The binder covers a short helix and nearby loops on an M67 family metallopeptidase from a Rhodospirillaceae bacterium, a surface that mixes charged and nonpolar side chains.

Target sequence: MIQLDKFQFEQIEQAARAAYPAECCGLLVGKRTAETVTLSRIVPSVNLLADQGNDRFEIDPQIRINLERELRGSDDSIVGHYHSHPDHPAQPSETDLEQAFEPDLIWLIVSVRDDEATDVKAHMIDPATGTFVEISCQVK

The binder is a 114-residue nanobody, which starts as: QVQLQESGGGLVQAGGSLRLSCAASGSSISNAYAGWYRQAPGKQREFVAISYRDYTFYAGSVKGRFTISRDNAKNTVYLQMNSLEPEDTAVYYCNVLGPGGDYWGQGTQVTVSA

This is the structural model for those sequences.
């Protein structure tokens, strides 16, 4: 299960609307406790592939490296990333599956249509099958 | 302790090439972010290239001209710099960020003359 607050949820929705019809993306920072991941920060990234189509994203690795460096020694870690699906459901695409190299990360996907966000769902790789499964997402 | 030894810097004419090396000791680079940053006089240190597992990534200003690679057997990361421009003049720093820490080399000067 992933937990985020209303402000974090609105930040992700706004990023999706602002990027439409391209994909937005960024990193999720938080804590893993037992069966729950609780977000503490949303870290936006430029989408390095925004000029190459509306169906793919790439997070700037400098943003990721700088964040890893910042979080060293803290209780927080990178727990996942988010991106938007312009005019498509909040479910992993074939392109998303091709990019799922880190099975422990949560994938938060935002469906956005005509620059309005319509749905947000969370996914992760099931280690038993190697495929995405939807996980519970709670906004507090 | 992890120590990083850069080599391969120097003076080169515009259009020329240099190959930088960064040999690491005290820890393996196989599961670390290993890469290069640079700092020109009066400017902030900037990202150049990074290697992590099967991924490589480049700053837009060097993409297509620079190639990062690694040799895990020698615990070394390389930066092949082709088609050098005067704007590439800087001190180049090796960086290794892994589970054991965040390590930086002392830097090697690259000077590209017109």
């Amino acid at each position: 299960m992933i937990q985020l607050d209303k402000f974090q949820f609105e930040q992700i929705e706004q990023a999706a609307r602002a990027a439409y019809p391209a994909e937005c993306c960024g990193l999720l920072v938080g804590k893993r406790t037992a069966e729950t991941v609780t977000l503490s920060r949303i870290v936006p990234s430029v989408n390095l592939l925004a000029d190459q189509g509306n169906d793919r994203f790439e997070i700037d690795p400098q943003i990721r490296i700088n964040l890893e460096r910042e979080l060293r020694g803290s209780d927080d870690s990178i727990v996942g990333h988010y991106h938007s699906h312009p005019d498509h459901p909040a479910q992993p695409s074939e392109t998303d599956l091709e990019q799922a190299f880190e099975p422990d990360l949560i994938w938060l996907i935002v469906s956005v249509r005509d620059d309005e966000a319509t749905d947000v769902k969370a996914h992760m790789i099931d280690p038993a099958t190697g495929t995405f499964v939807e996980i519970s997402c709670q906004v507090k | 302790q992890v120590q990083l030894q850069e080599s391969g810097g120097g003076l080169v004419q515009a259009g020329g090439s240099l190959r930088l090396s960064c040999a690491a000791s005290g820890s393996s680079i196989s599961n670390a972010y290993a890469g290069w940053y640079r700092q020109a006089p009066g400017k902030q240190r900037e990202f150049v290239a990074i290697s992590y597992r099967d991924y490589t990534f480049y700053a837009g200003s060097v993409k297509g001209r620079f190639t990062i690679s690694r040799d895990n057997a020698k615990n070394t990361v390389y930066l092949q710099m082709n088609s050098l421009e005067p704007e590439d003049t800087a001190v180049y720093y090796c960086n290794v960020l892994g589970p054991g820490g965040d390590y930086w080399g002392q830097g090697t000067q690259v000077t590209v003359s017109a």

All structures and binding outcomes here are computed, and none comes from an experiment. Numbering runs sequentially along each chain, without an antibody scheme, and residues belong to the binder unless marked as the target's. Each design is made from the current lead, the best design so far, and compared with it.

N95 in CDR3 hydrogen-bonds to target R69. With N95T, would you expect a stronger or weaker binder?

Prediction: Weaker. The model cannot place this variant with confidence, so its contacts are unknown. Threonine's shorter, branched side chain may meet the arginine less well than asparagine does.

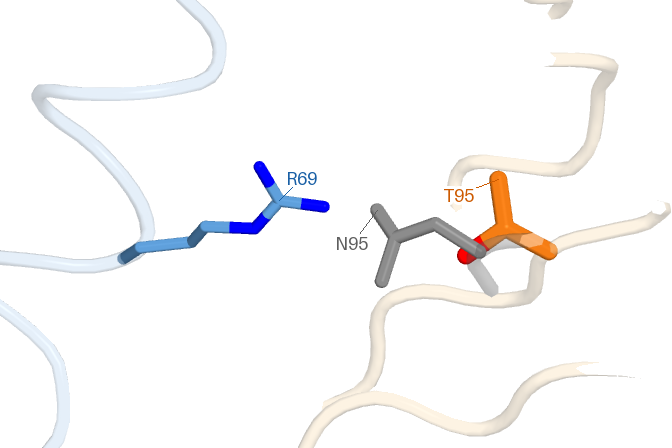
N95T near target R69, with the old side chain gray, the new one orange and the target blue. Dashes in these pictures mark polar contacts in a single prediction; the text counts only contacts that most of the models share.

I50 in CDR2 makes no consistent contact with the target. Is the I50M variant predicted to bind more tightly than the current lead?

Prediction: Yes, far more tightly. M50 rests against target I65, and its longer, flexible side chain probably reaches this nonpolar spot more easily. I50M is carried forward.

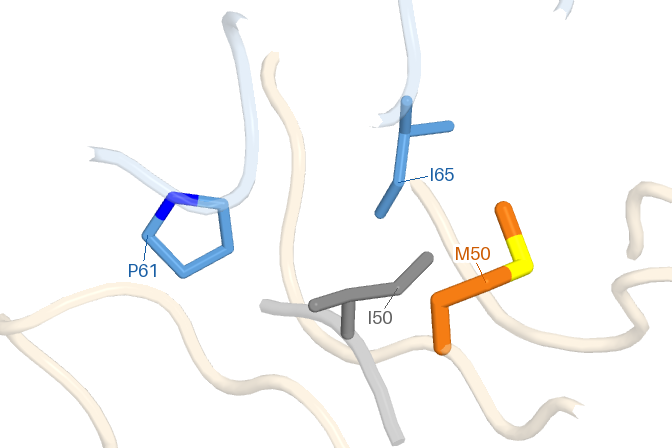
I50M with target P61 and I65.

G100 and G101 in CDR3 only graze target R72. Following G100D and G101D together, how does predicted binding compare with the current lead's?

Prediction: It is comparable, and neither edit is kept. D100 still only grazes target R72, while D101 and G98 gain backbone hydrogen bonds to it and D102 gains a salt bridge. L97 loses contact with target E68, which may offset these gains.

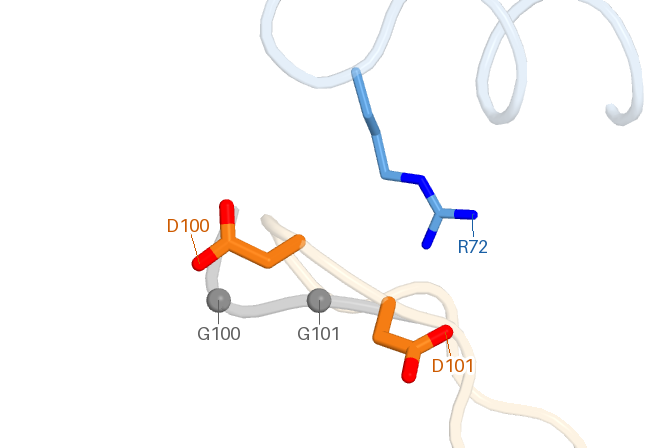
G100D and G101D beside target R72.

G101 lies at the fringe of target R72. If G101S is made alone, would you expect a stronger or weaker binder?

Prediction: Neither; binding is much as before, and the lead stays. S101 and G98 form backbone hydrogen bonds to target R72, D102 pairs with its charge, and L97 leaves target E68. Again, the changes appear to balance out.

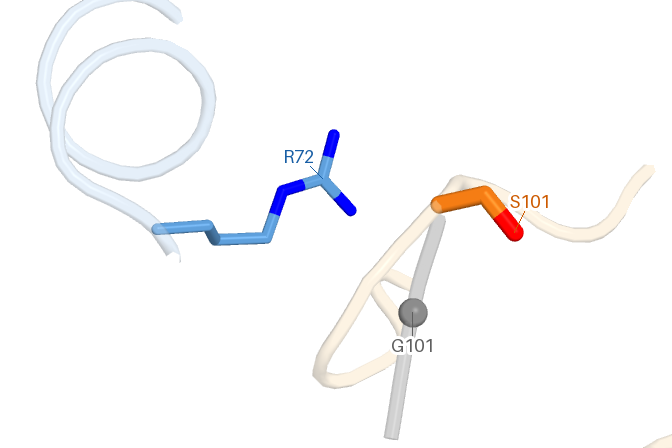
G101S beside target R72.

N95 offers its amide to target R69. Is the N95M variant expected to bind more tightly than the current lead?

Prediction: No; binding is weaker. M95 hardly meets target R69, and framework Y37 loses its own hydrogen bond to that arginine. Methionine is a poor hydrogen-bond partner, and new bonds from G98 and D102 to target R72 apparently cannot compensate.

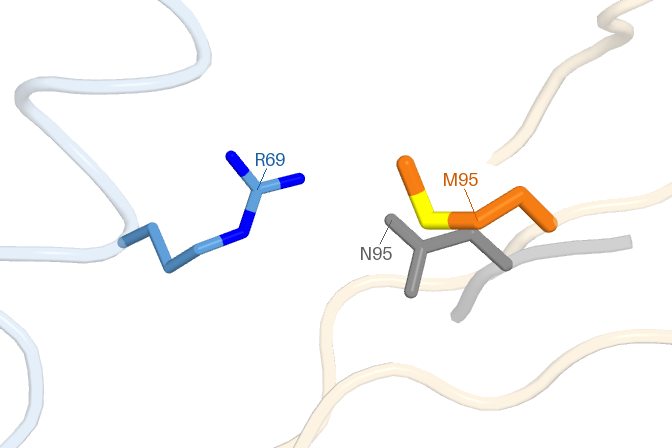
N95M with target R69.

N95S puts a small hydroxyl-bearing side chain in place of the asparagine that bonds to target R69. How does predicted binding compare with the current lead's?

Prediction: It is worse. S95 still hydrogen-bonds to target R69, so the contacts alone do not explain the loss. Taken with threonine and methionine, this suggests that asparagine's particular reach and geometry matter.

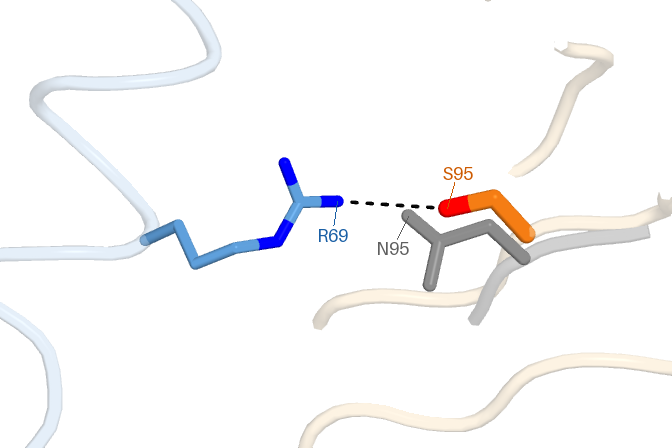
N95S with target R69.

G100 and G101 both skim target R72. If G100T and G101S are made together, would you expect a stronger or weaker binder?

Prediction: Stronger, and both edits join the current lead. S101 and G98 make backbone hydrogen bonds to target R72, D102 adds a salt bridge to it, and L97 parts from target E68. G101S alone gives these same changes without a gain, which points to a contribution from T100. That residue scarcely touches target R72, so its contacts offer no explanation; it may steady the loop by replacing a flexible glycine.

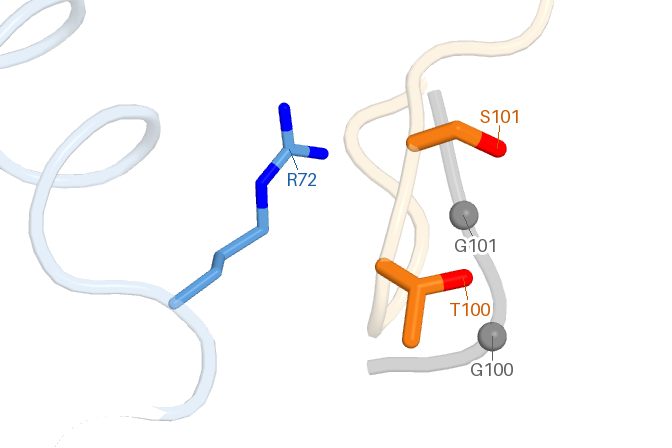
G100T and G101S near target R72, with the old binder laid onto the new pose.

S101 has a backbone hydrogen bond to target R72. Is the S101R variant predicted to bind more tightly than the current lead?

Prediction: No, binding is essentially unchanged, and serine stays. R101 keeps the bond, as is reasonable for an interaction made through the backbone.

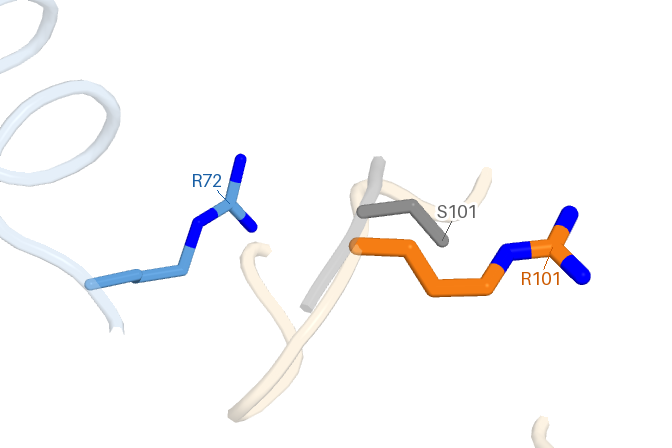
S101R beside target R72.

F57 in CDR2 lies against target P61 and R64, while T100 brushes target R72. Following F57R and T100G, how does predicted binding compare with the current lead's?

Prediction: It is far worse, and no reliable bound arrangement emerges. R57 may bring an unwelcome positive charge near target R64, and glycine may loosen CDR3, but this design does not separate their effects.

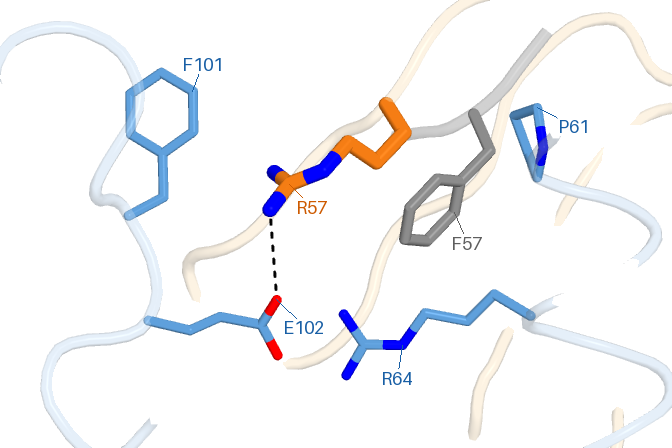
F57R with target P61, R64, F101 and E102.

M50 sits against target I65. If M50I restores the original residue, would you expect a stronger or weaker binder?

Prediction: Weaker. In this setting I50 does contact target I65, so the difference probably lies in the quality of the fit, with unbranched methionine adapting better.

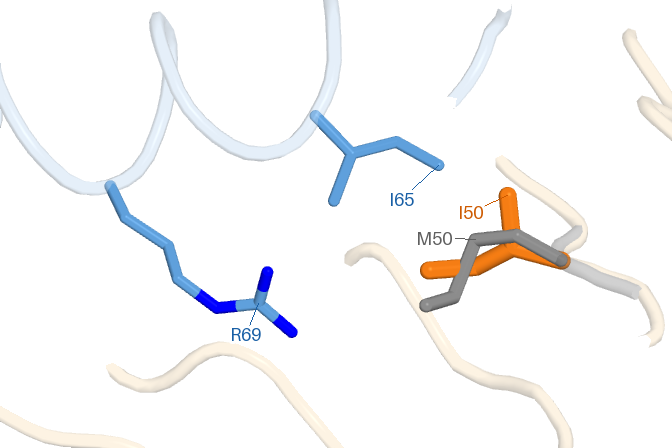
M50I with target I65 and R69.

G98 in CDR3 makes a backbone hydrogen bond to target R72. Is the G98A variant expected to bind more tightly than the current lead?

Prediction: No; binding is weaker. A98 only brushes target R72, and S101 loses its bond to it too. L97 regains target E68 and P99 forms a backbone-to-backbone hydrogen bond with target G73, suggesting that the added methyl group shifts the loop into a less favorable shape.

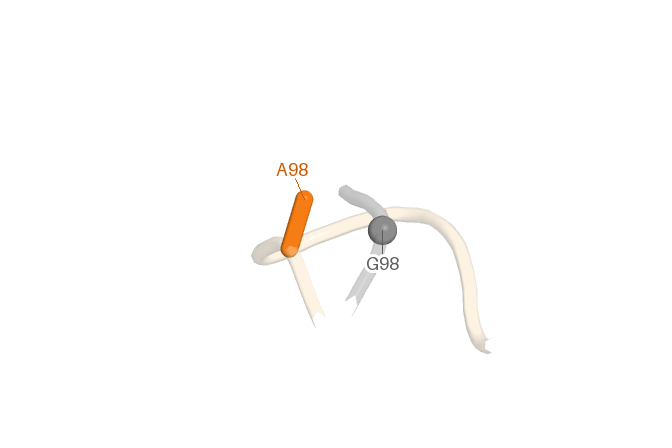
G98A with the old binder laid onto the new pose and no target residue near enough to draw.

D102 in CDR3 forms salt bridges with target R69 and R72. Following D102Q, how does predicted binding compare with the current lead's?

Prediction: It is far worse. The modelled complex is too uncertain to show new contacts. Neutral glutamine cannot form salt bridges, so the lost charge is the likely cause.

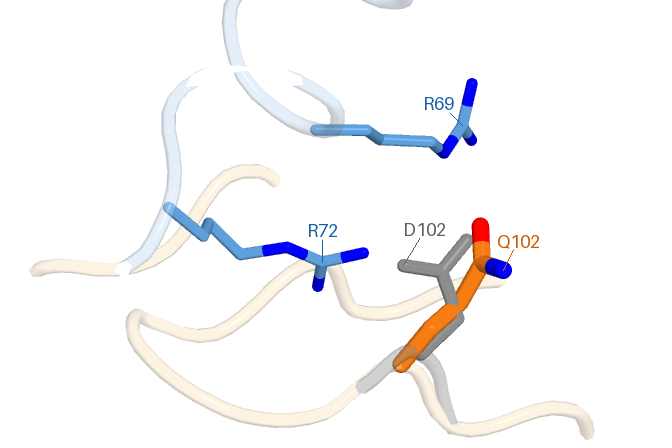
D102Q with target R69 and R72, the variant laid onto the earlier design's pose.

M50 contacts target I65, and F57 contacts target P61 and R64. With M50I and F57Y together, would you expect a stronger or weaker binder?

Prediction: Much weaker. I50 still meets target I65, but Y33 in CDR1 no longer does, and Y57 keeps target P61 while losing target R64. The drop exceeds that of M50I alone, suggesting that tyrosine's hydroxyl adds a cost, at least in this pairing.

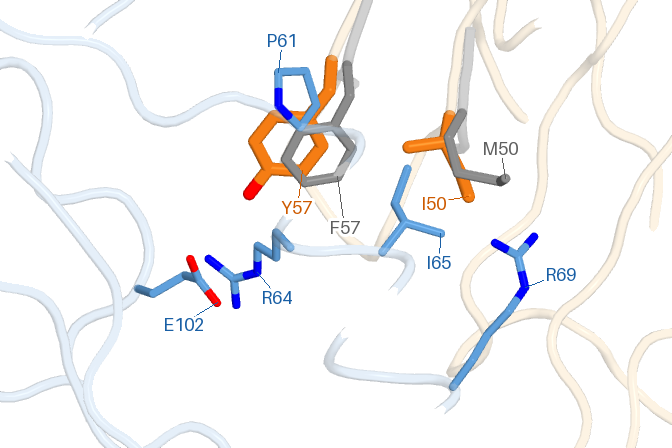
M50I and F57Y with target P61, R64, I65, R69 and E102.

S101 holds target R72 through a backbone hydrogen bond. Is the S101K variant predicted to bind more tightly than the current lead?

Prediction: No, binding is about the same, and the lead stands. Lysine preserves the bond just as arginine does, so side-chain identity seems to matter little here.

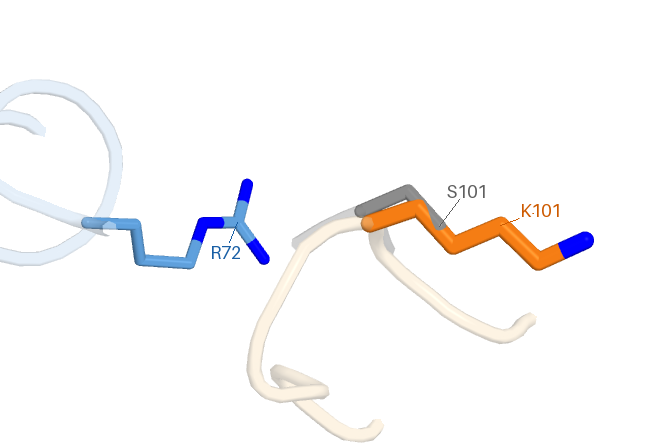
S101K beside target R72.

M50 leans on target I65, while P99 in CDR3 has only a glancing contact with target R72. Following M50I and P99A, how does predicted binding compare with the current lead's?

Prediction: It is far worse. I50 and A99 keep those contacts, but Y33 comes away from target I65. M50I alone costs less, so losing proline's rigidity may compound the damage, although P99A is not tested by itself.

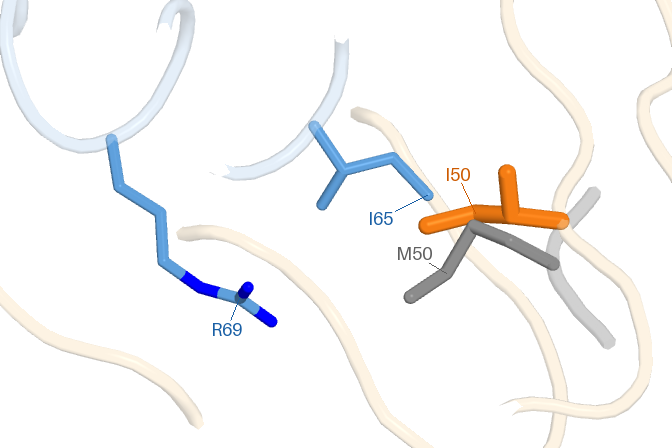
M50I with target I65 and R69.

The ring of F57 rests on target P61 and R64. If F57P is made, would you expect a stronger or weaker binder?

Prediction: Stronger, and the edit is kept. P57 still contacts target P61. Y55 gives up its packing and hydrogen bond with target F101 and settles against target R64, while D54 now meets target F101. Compact, rigid proline may reshape CDR2 favorably while preserving a nonpolar contact.

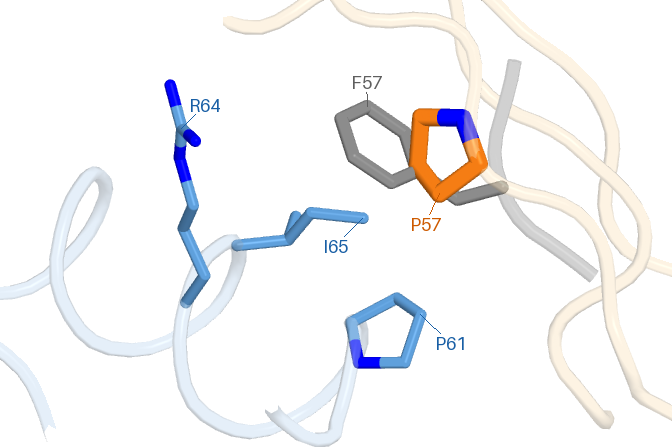
F57P with target P61, R64 and I65.

The best design overall carries I50M, F57P, G100T and G101S. It is predicted to bind far better than the start, and its interface is modelled with confidence.

Final sequence: QVQLQESGGGLVQAGGSLRLSCAASGSSISNAYAGWYRQAPGKQREFVAMSYRDYTPYAGSVKGRFTISRDNAKNTVYLQMNSLEPEDTAVYYCNVLGPTSDYWGQGTQVTVSA

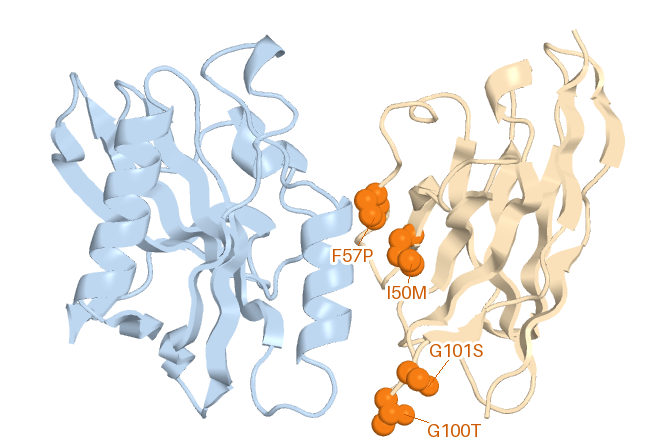
The whole final complex, with the target pale blue, the binder pale orange and the side chains that differ from the start as orange spheres.

On this target, the predictions favor well-fitted nonpolar side chains over target P61 and I65: methionine at binder position 50 and proline at 57, supported by Y33 and framework F47. Around them, Y33 hydrogen-bonds to target E68, D54 and Y55 reach the loop holding target F101 and E102, and framework K63 forms a salt bridge with target E58. No edit tests these supporting residues directly.

Target R69 and R72 call for polar partners. The predictions favor asparagine at 95, which joins Y37 in bonding to target R69, and negatively charged aspartate at 102, which bridges both arginines. Glycine at 98 and threonine at 100 appear to suit the loop that meets target R72, and proline at 99 is probably worth keeping. Position 101 accepts serine, arginine or lysine about equally.

For predicted binding, the edits to avoid are neutral glutamine at 102, threonine, serine or methionine at 95, alanine at 98, and a return to isoleucine at 50. Arginine and tyrosine at 57 also look unfavorable, though each appears only alongside another edit.